Biochemist: The target is Doc, the death on curing toxin from Pseudomonadota. Its sequence: MIPATPQAGMVLRYSFLWAHEAERGQEEGAKDRPVVVLILMADGEEAVVAPITTVPPEAGAPAIEIPPRVRAHLGLDADQCWISIATINRFVWPGPDLRAVPDRTPATALYGYIPQKLLDAARNSAIAELSKRVPGLIVSRSAK

The starting minibinder, of 79 residues: MKKRKRIKLTKKGESYHILATLFLTSQGIEVSPDFIDDLAILSDKEQKILKKALKSKNKKKILKAYRELEKKIKERKKQ

The predicted pose of the binder on its target:
Amino acid sequence: MIPATPQAGMVLRYSFLWAHEAERGQEEGAKDRPVVVLILMADGEEAVVAPITTVPPEAGAPAIEIPPRVRAHLGLDADQCWISIATINRFVWPGPDLRAVPDRTPATALYGYIPQKLLDAARNSAIAELSKRVPGLIVSRSAK
Amino acid sequence: MKKRKRIKLTKKGESYHILATLFLTSQGIEVSPDFIDDLAILSDKEQKILKKALKSKNKKKILKAYRELEKKIKERKKQ
């Protein structure tokens, strides 16, 4: 089940596409992963998402660690995870790339929501990255 | 729900629209529902005004630029 309307702070299972994958002509992510909705655009018709990763960020990389209690609340089964701002995806809601979270009944793409403080931190990191004129940061996904 | 044909943006233009939306939202400023389409009717020079203000990261300059551009958009829509 996919939420009818996106909301900022939602954590969703998504076929996320990294900028380097898109540059190679890929149209599908290598694996499904959790993503956070950072903002809505076009009167709620589009979502901008950042991926959650279990790979520790390199020094200086734009990432925000997800606190243990938030990670546990979302049901993310890893010792550590981060919201990464190295690539963000933009897509028309709901699009073809949302995926069911394993072992949820009824079926859903929604893990849960992050707290506003964490959302604000992720948004501020995205502002910093986009301000550096990094045009390859954004991957726009096909509505197909 | 209203279905509107999206104006295709360059990668750079797309980056600026997302940046503007992020920053204005973080400052508690409500963004126009048609913001992307509204930016598309601005000239390249007008869009650069917003982009320059955003790079300053100065709340006062950004708000001034946004309000000036919003006013121009509203005037053009009345015609």
């Amino acid at each position: 089940m996919i939420p009818a309307t996106p909301q900022a702070g939602m954590v969703l299972r998504y076929s996320f596409l990294w900028a380097h994958e898109a540059e190679r002509g890929q149209e599908e992510g290598a694996k499904d992963r959790p993503v956070v909705v950072l903002i809505l655009m076009a009167d709620g018709e589009e979502a901008v998402v950042a991926p959650i990763t279990t790979v520790p960020p390199e020094a200086g990389a734009p990432a925000i660690e997800i606190p243990p209690r938030v990670r546990a609340h979302l049901g993310l089964d890893a010792d550590q995870c981060w919201i990464s701002i190295a690539t963000i995806n933009r897509f028309v809601w709901p699009g073809p790339d949302l995926r069911a979270v394993p072992d949820r009944t009824p079926a859903t793409a929604l893990y849960g929501y992050i707290p506003q403080k964490l959302l604000d931190a992720a948004r501020n990191s995205a502002i910093a990255e986009l301000s550096k004129r990094v045009p390859g940061l954004i991957v726009s996904r096909s509505a197909k | 729900m209203k279905k509107r044909k999206r104006i295709k943006l360059t990668k750079k233009g797309e980056s600026y629209h997302i940046l503007a939306t992020l920053f204005l939202t973080s400052q508690g400023i409500e963004v126009s529902p048609d913001f992307i389409d509204d930016l598309a009717i601005l000239s390249d020079k007008e869009q650069k005004i917003l982009k320059k203000a955003l790079k300053s990261k100065n709340k006062k300059k950004i708000l001034k630029a946004y309000r000036e551009l919003e006013k121009k958009i509203k005037e053009r829509k009345k015609q």

What is the site like?

Structural biologist: It spans a helix and neighbouring strands and loops, mixing hydrophobic and charged residues. Nothing here is measured; structures and outcomes alike are computed predictions.

Biochemist: Up, down or flat: binding with isoleucine in place of the binder's Met1 and lysine in place of Glu14?

Structural biologist: Met1 has no lasting contact; Glu14 salt-bridges target Arg90 and hydrogen-bonds to Ser140. Predicted binding is down, with no reliable placement. Lysine probably repels Arg90, though both substitutions could contribute.

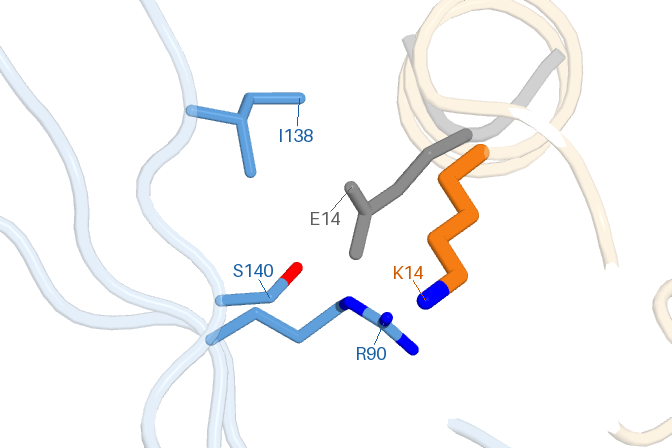
Lysine (orange) in place of Glu14 (gray), with target Arg90, Ile138 and Ser140 (blue). The close-ups each come from a single predicted structure, whose polar contacts are dashed; the text counts only contacts that most of the models share.

Biochemist: With serine in place of both Glu14 and Leu22, and alanine in place of Lys55, is the complex more or less stable?

Structural biologist: Glu14 pairs with target Arg90, Leu22 nestles against Ile39, Arg123, Ala126 and Ile127, and Lys55 lies near Arg133. The prediction is less stable, without a clear pose. Losing the salt bridge or putting a hydroxyl in a greasy patch could be responsible.

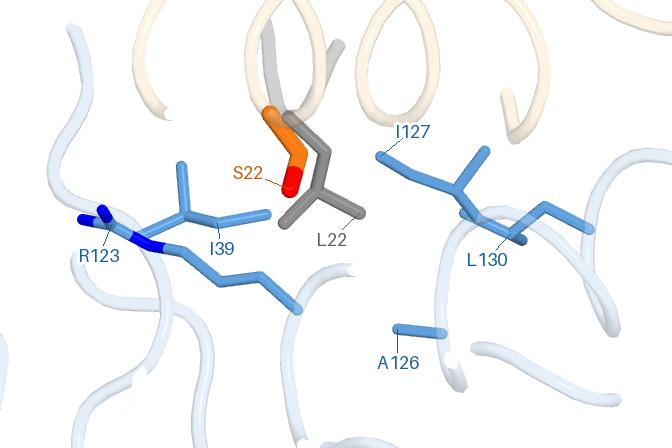
Serine in place of Leu22, near target Ile39 and Ile127.

Biochemist: Keep, cut or indifferent: lysine in place of Glu30?

Structural biologist: This loop glutamate has no persistent partner. Indifferent; predicted binding is flat, and lysine finds none either.

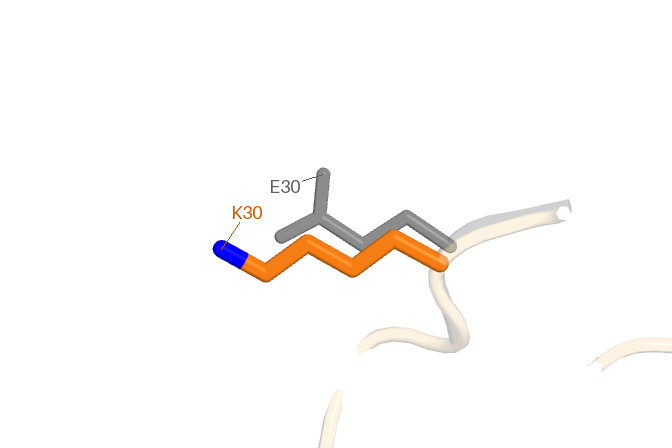
Lysine in place of Glu30, with no target residue nearby.

Biochemist: Should I expect a boost from valine in place of Lys12, glycine in place of Ser26 and alanine in place of Pro33?

Structural biologist: Lys12 is unengaged, Ser26 grazes target Ile127, and Pro33 rests on Asp43. No, expect a decline. The placement becomes uncertain, perhaps because gaining glycine and losing proline loosens the first helix and following loop.

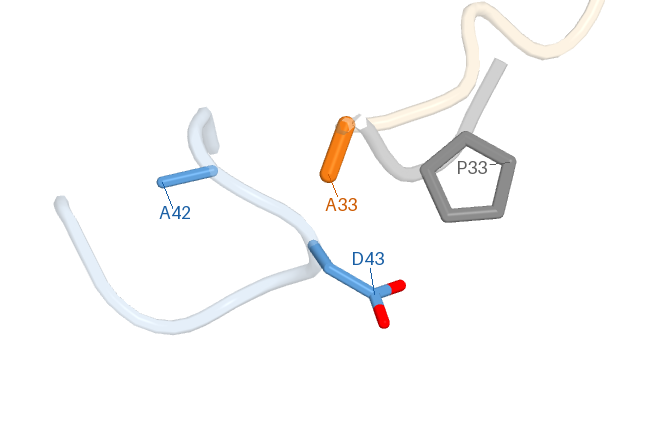
Alanine in place of Pro33, near target Ala42 and Asp43.

Biochemist: Would glutamine in place of His17 and valine in place of Phe35 help engagement?

Structural biologist: His17, on the first helix, touches target Met41; loop residue Phe35 has no regular contact. Yes, they are predicted to help. Gln17 retains Met41 and hydrogen-bonds to target Arg90, a plausible reason, though neither substitution is isolated. This mutant becomes the running best.

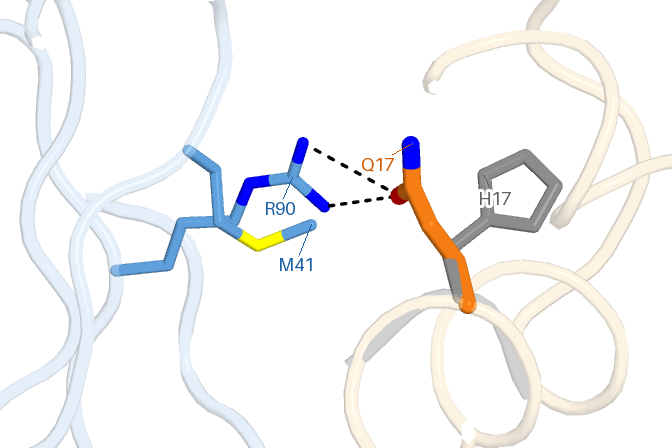
Glutamine in place of His17, near target Met41 and Arg90.

Biochemist: Summarise the effect of glutamine in place of Ser15 and lysine in place of both Glu30 and Leu63.

Structural biologist: Ser15 brushes target Leu130 and Ile138; the others are unengaged. Predicted binding is greatly enhanced, and all three carry forward. Gln15 packs against both residues and hydrogen-bonds to Leu130's backbone, Lys30 now salt-bridges target Asp43, and Lys63 stays free. Glutamine's reach may matter, since Lys30 alone did nothing earlier.

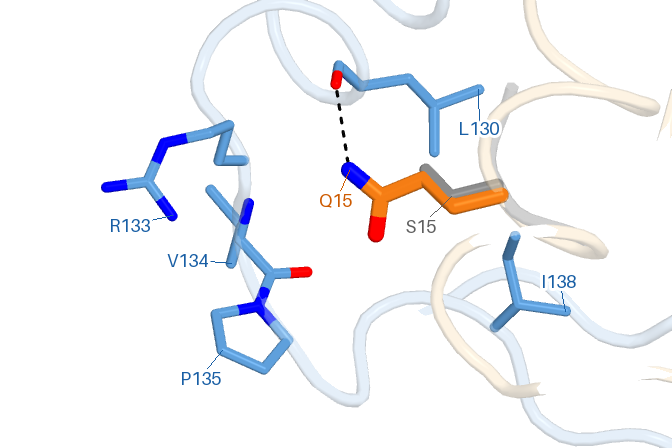
Glutamine in place of Ser15, near target Leu130 and Ile138.

Biochemist: Up, down or flat with isoleucine in place of Phe23?

Structural biologist: Phe23 only skims target Ile127. Up, by prediction, giving a new running best. Ile23 sits properly against Ile127, so the compact branched chain probably fits better.

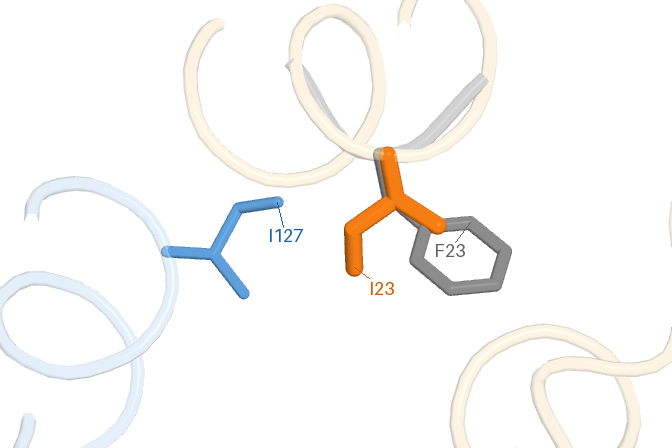
Isoleucine in place of Phe23, near target Ile127.

Biochemist: More or less stable with tyrosine in place of Lys2, threonine in place of Arg4 and methionine in place of Glu14?

Structural biologist: Lys2 is free, Arg4 now salt-bridges target Glu45 and Glu46, and Glu14 engages Arg90, Ile138 and Ser140. Much less stable, as modelled. Tyr2 and Thr4 hold nothing, Met14 merely packs, and Lys30 loses target Asp43. The missing charge pairs likely explain it.

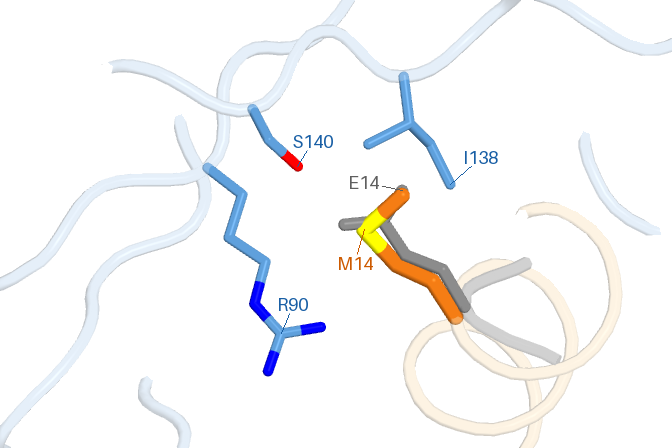
Methionine in place of Glu14, near target Arg90, Ile138 and Ser140.

Biochemist: Your call on proline in place of Val31 and aspartate in place of Glu70?

Structural biologist: Neither original holds the target. Cut; predicted binding worsens sharply. The replacements make no contact either, but binder Thr25, Lys30 and Ile36 lose contacts, suggesting a reshaped loop.

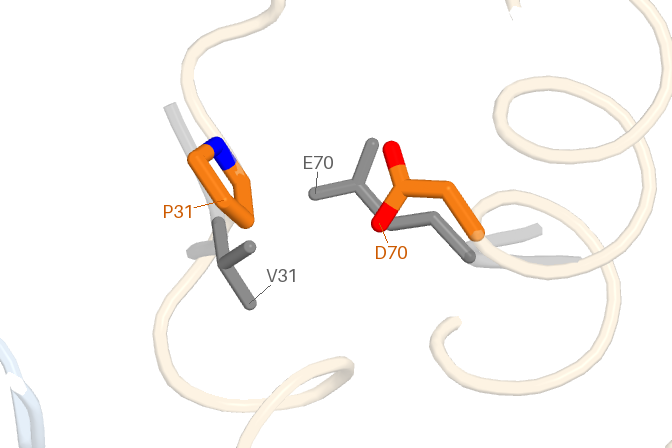
Proline in place of Val31 and aspartate in place of Glu70, with no target residue nearby.

Biochemist: Any boost from threonine in place of Ser26 and glycine in place of Lys57?

Structural biologist: Ser26 grazes target Arg123 and Ile127; Lys57 is unengaged. No, expect little change. Thr26 also brushes target Asn124, apparently too lightly to matter. The running best stands.

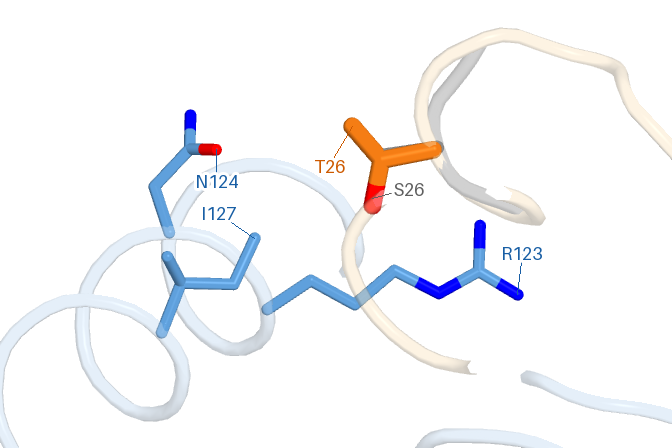
Threonine in place of Ser26, near target Arg123, Asn124 and Ile127.

Biochemist: Would isoleucine in place of Gln15, glycine in place of Lys57 and valine in place of Ile73 help?

Structural biologist: Only Gln15 contacts the target, at Leu130 and Ile138. No, they are expected to hinder engagement. Isoleucine preserves the packing but cannot make the hydrogen bond to the backbone, a likely cost.

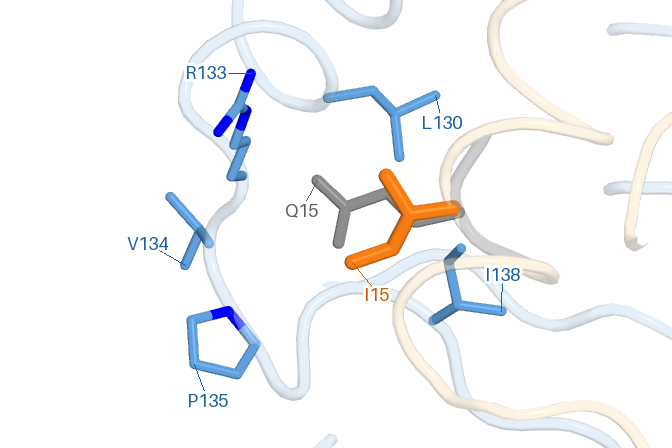
Isoleucine in place of Gln15, near target Leu130 and Ile138.

Biochemist: Sum up threonine in place of Ser26 with phenylalanine in place of Leu69.

Structural biologist: Ser26 skims the target; Leu69, in the fourth helix, does not. Predicted binding is greatly reduced. The binder shifts, and its Lys30 and Ile36 lose their partners. Since Thr26 was tolerated before, the bulky ring may be disturbing the fold.

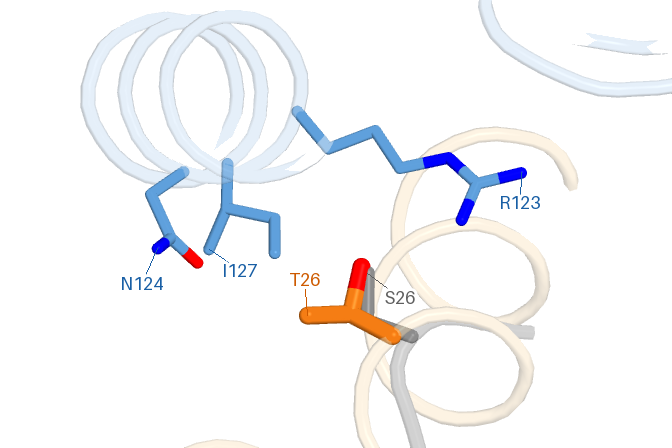
Threonine in place of Ser26, beside target Arg123, Asn124 and Ile127.

Biochemist: Up, down or flat with arginine in place of Lys3, lysine in place of Arg6 and isoleucine in place of Leu22?

Structural biologist: Lys3 is free, Arg6 grazes target Val92, and Leu22 occupies the patch around Ile39. Flat, by prediction, so nothing is kept. Lys6 salt-bridges target Glu46; Ile22 loses Ala126 but seemingly covers enough of the patch.

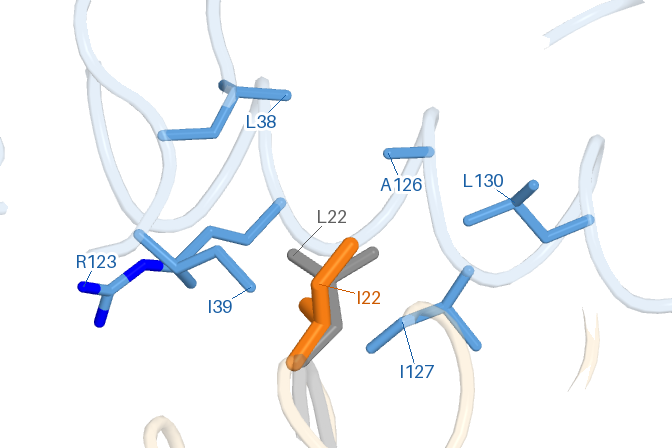
Isoleucine in place of Leu22, near target Ile39, Ala126 and Ile127.

Biochemist: More or less stable with methionine in place of Lys2, leucine in place of Glu14 and glutamate in place of Leu22?

Structural biologist: Lys2 is unengaged, Glu14 holds target Arg90, and Leu22 lies against Ile39 and Ile127. Far less stable, in the model, with no dependable pose. This mutant plausibly both sacrifices a salt bridge and buries a charge.

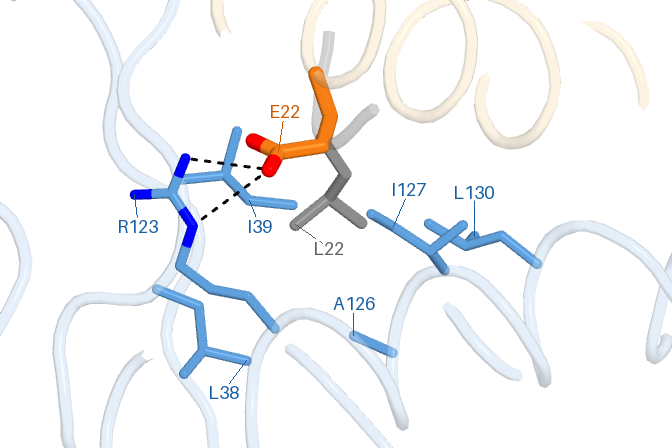
Glutamate in place of Leu22, near target Ile39, Arg123 and Ile127.

Biochemist: Keep, cut or indifferent: threonine in place of Ser26 with leucine in place of Arg76?

Structural biologist: Ser26 touches lightly; Arg76, in the fourth helix, has no target partner. Cut; predicted binding falls steeply. Binder Glu14, Thr25 and Lys30 lose contacts, which the substituted residues' own contacts don't explain.

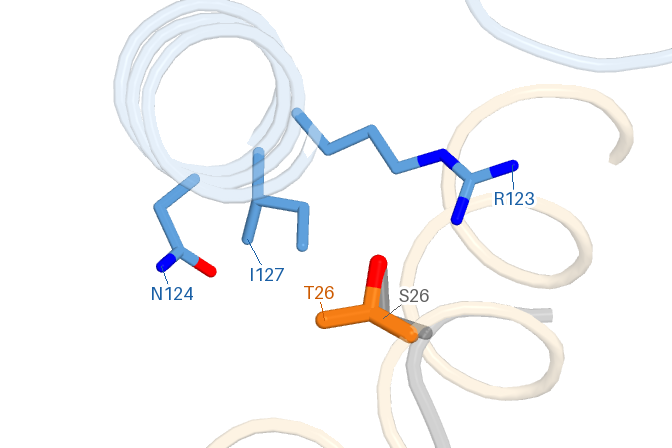
Threonine in place of Ser26, with target Arg123, Asn124 and Ile127.

Biochemist: Should tyrosine in place of Arg4, arginine in place of Gln15 and valine in place of Thr25 boost binding?

Structural biologist: Arg4 pairs with target Glu45 and Glu46, Gln15 bonds to Leu130, and Thr25 rests on Ile39. No, expect a large decline. Arg15 adds a hydrogen bond to target Val134's backbone, but Val25 leaves Ile39 and the salt bridges from positions 4 and 30 vanish, probably outweighing it.

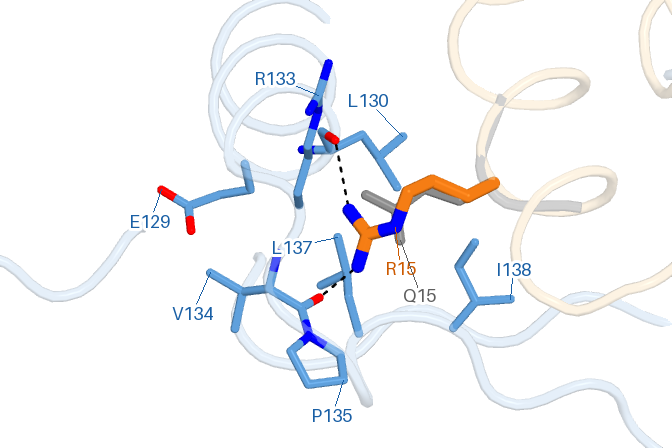
Arginine in place of Gln15, near target Leu130, Arg133 and Val134.

Biochemist: Would phenylalanine in place of Glu14 help?

Structural biologist: Glu14 engages target Arg90, Ile138 and Ser140. No, predicted engagement suffers badly. The ring only leans on Arg90, so this lone substitution suggests that packing cannot replace the carboxylate's salt bridge and hydrogen bond.

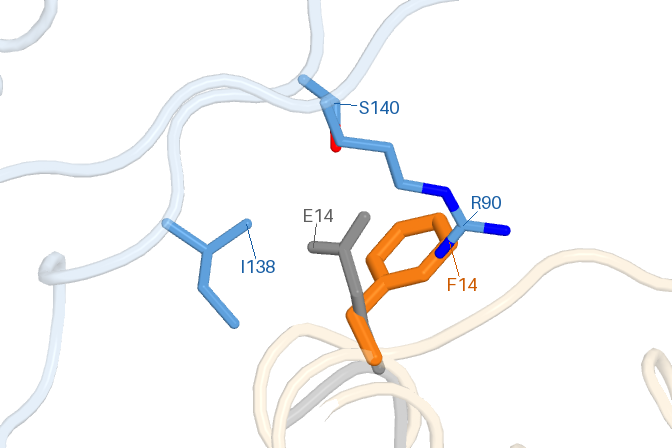
Phenylalanine in place of Glu14, near target Arg90, Ile138 and Ser140.

Biochemist: Summarise methionine in place of Leu9, phenylalanine in place of Leu19 and alanine in place of Leu22.

Structural biologist: Leu9 brushes target Arg90, Leu19 meets Ile127 and Leu130, and Leu22 fills its patch. Predicted binding is essentially unaltered, so none is kept. Phe19 also reaches target Ser131, perhaps offsetting the smaller Ala22, which still touches Ile39 and Ile127.

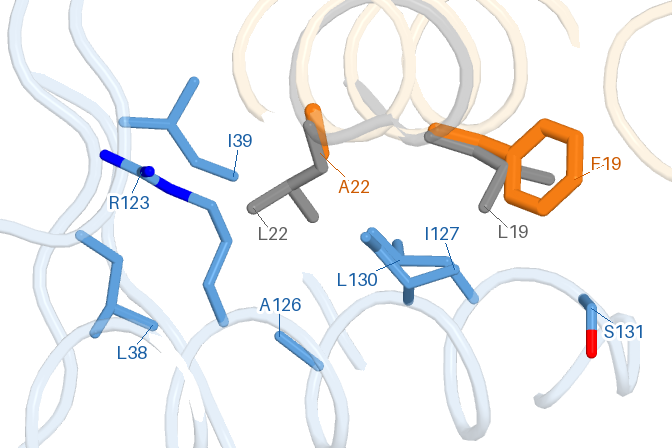
Alanine in place of Leu22 and phenylalanine in place of Leu19, near target Ile39, Ile127 and Ser131.

Biochemist: Up, down or flat with glycine in place of Lys57?

Structural biologist: This loop lysine has no lasting contact. Predicted binding is flat. Glycine has none either, and a new salt bridge from binder Arg6 to target Glu46 brings no evident benefit.

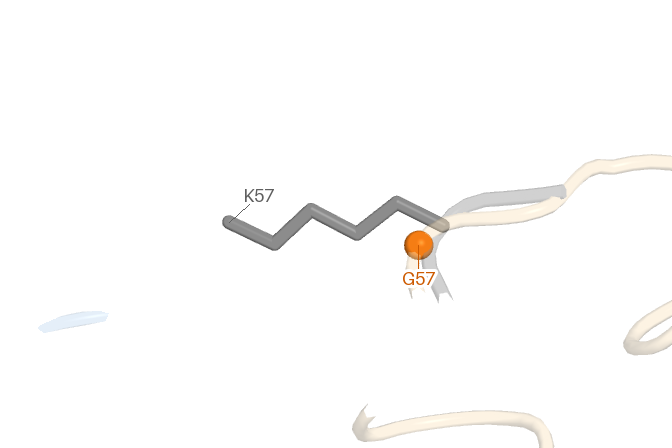
Glycine in place of Lys57, with no target residue nearby.

Biochemist: Which design comes out best?

Structural biologist: The one carrying Gln15, Gln17, Ile23, Lys30, Val35 and Lys63. It is predicted to bind far better than the start, with a confidently modelled interface: MKKRKRIKLTKKGEQYQILATLILTSQGIKVSPDVIDDLAILSDKEQKILKKALKSKNKKKIKKAYRELEKKIKERKKQ

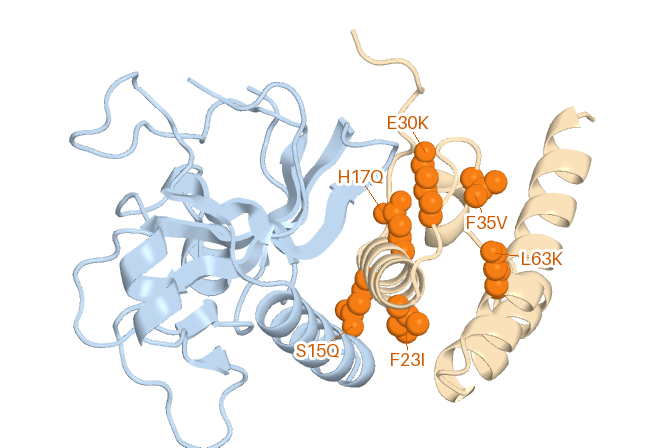
The final complex, with the target pale blue, the binder pale orange and substituted side chains as orange spheres.

Biochemist: So what does this target want?

Structural biologist: The predictions favor a helix whose nonpolar face, Ile18, Leu19, Leu22 and Ile23, covers target Ile39, Met41, Ile127 and Leu130. Beside it, they favor glutamate at 14 for target Arg90 and Ser140, and glutamines at 15 and 17 for hydrogen bonds to Leu130's backbone and Arg90. Positive residues at binder positions 4 and 30 complement target Glu45, Glu46 and Asp43, though their support comes from combined substitutions.

Mutants that remove Glu14 or put a polar residue at 22 consistently fare worse in the predictions. Be wary, too, of proline at 31 and changes at 69, 70 or 76: large predicted losses accompany them, although those positions make no steady contact with the target.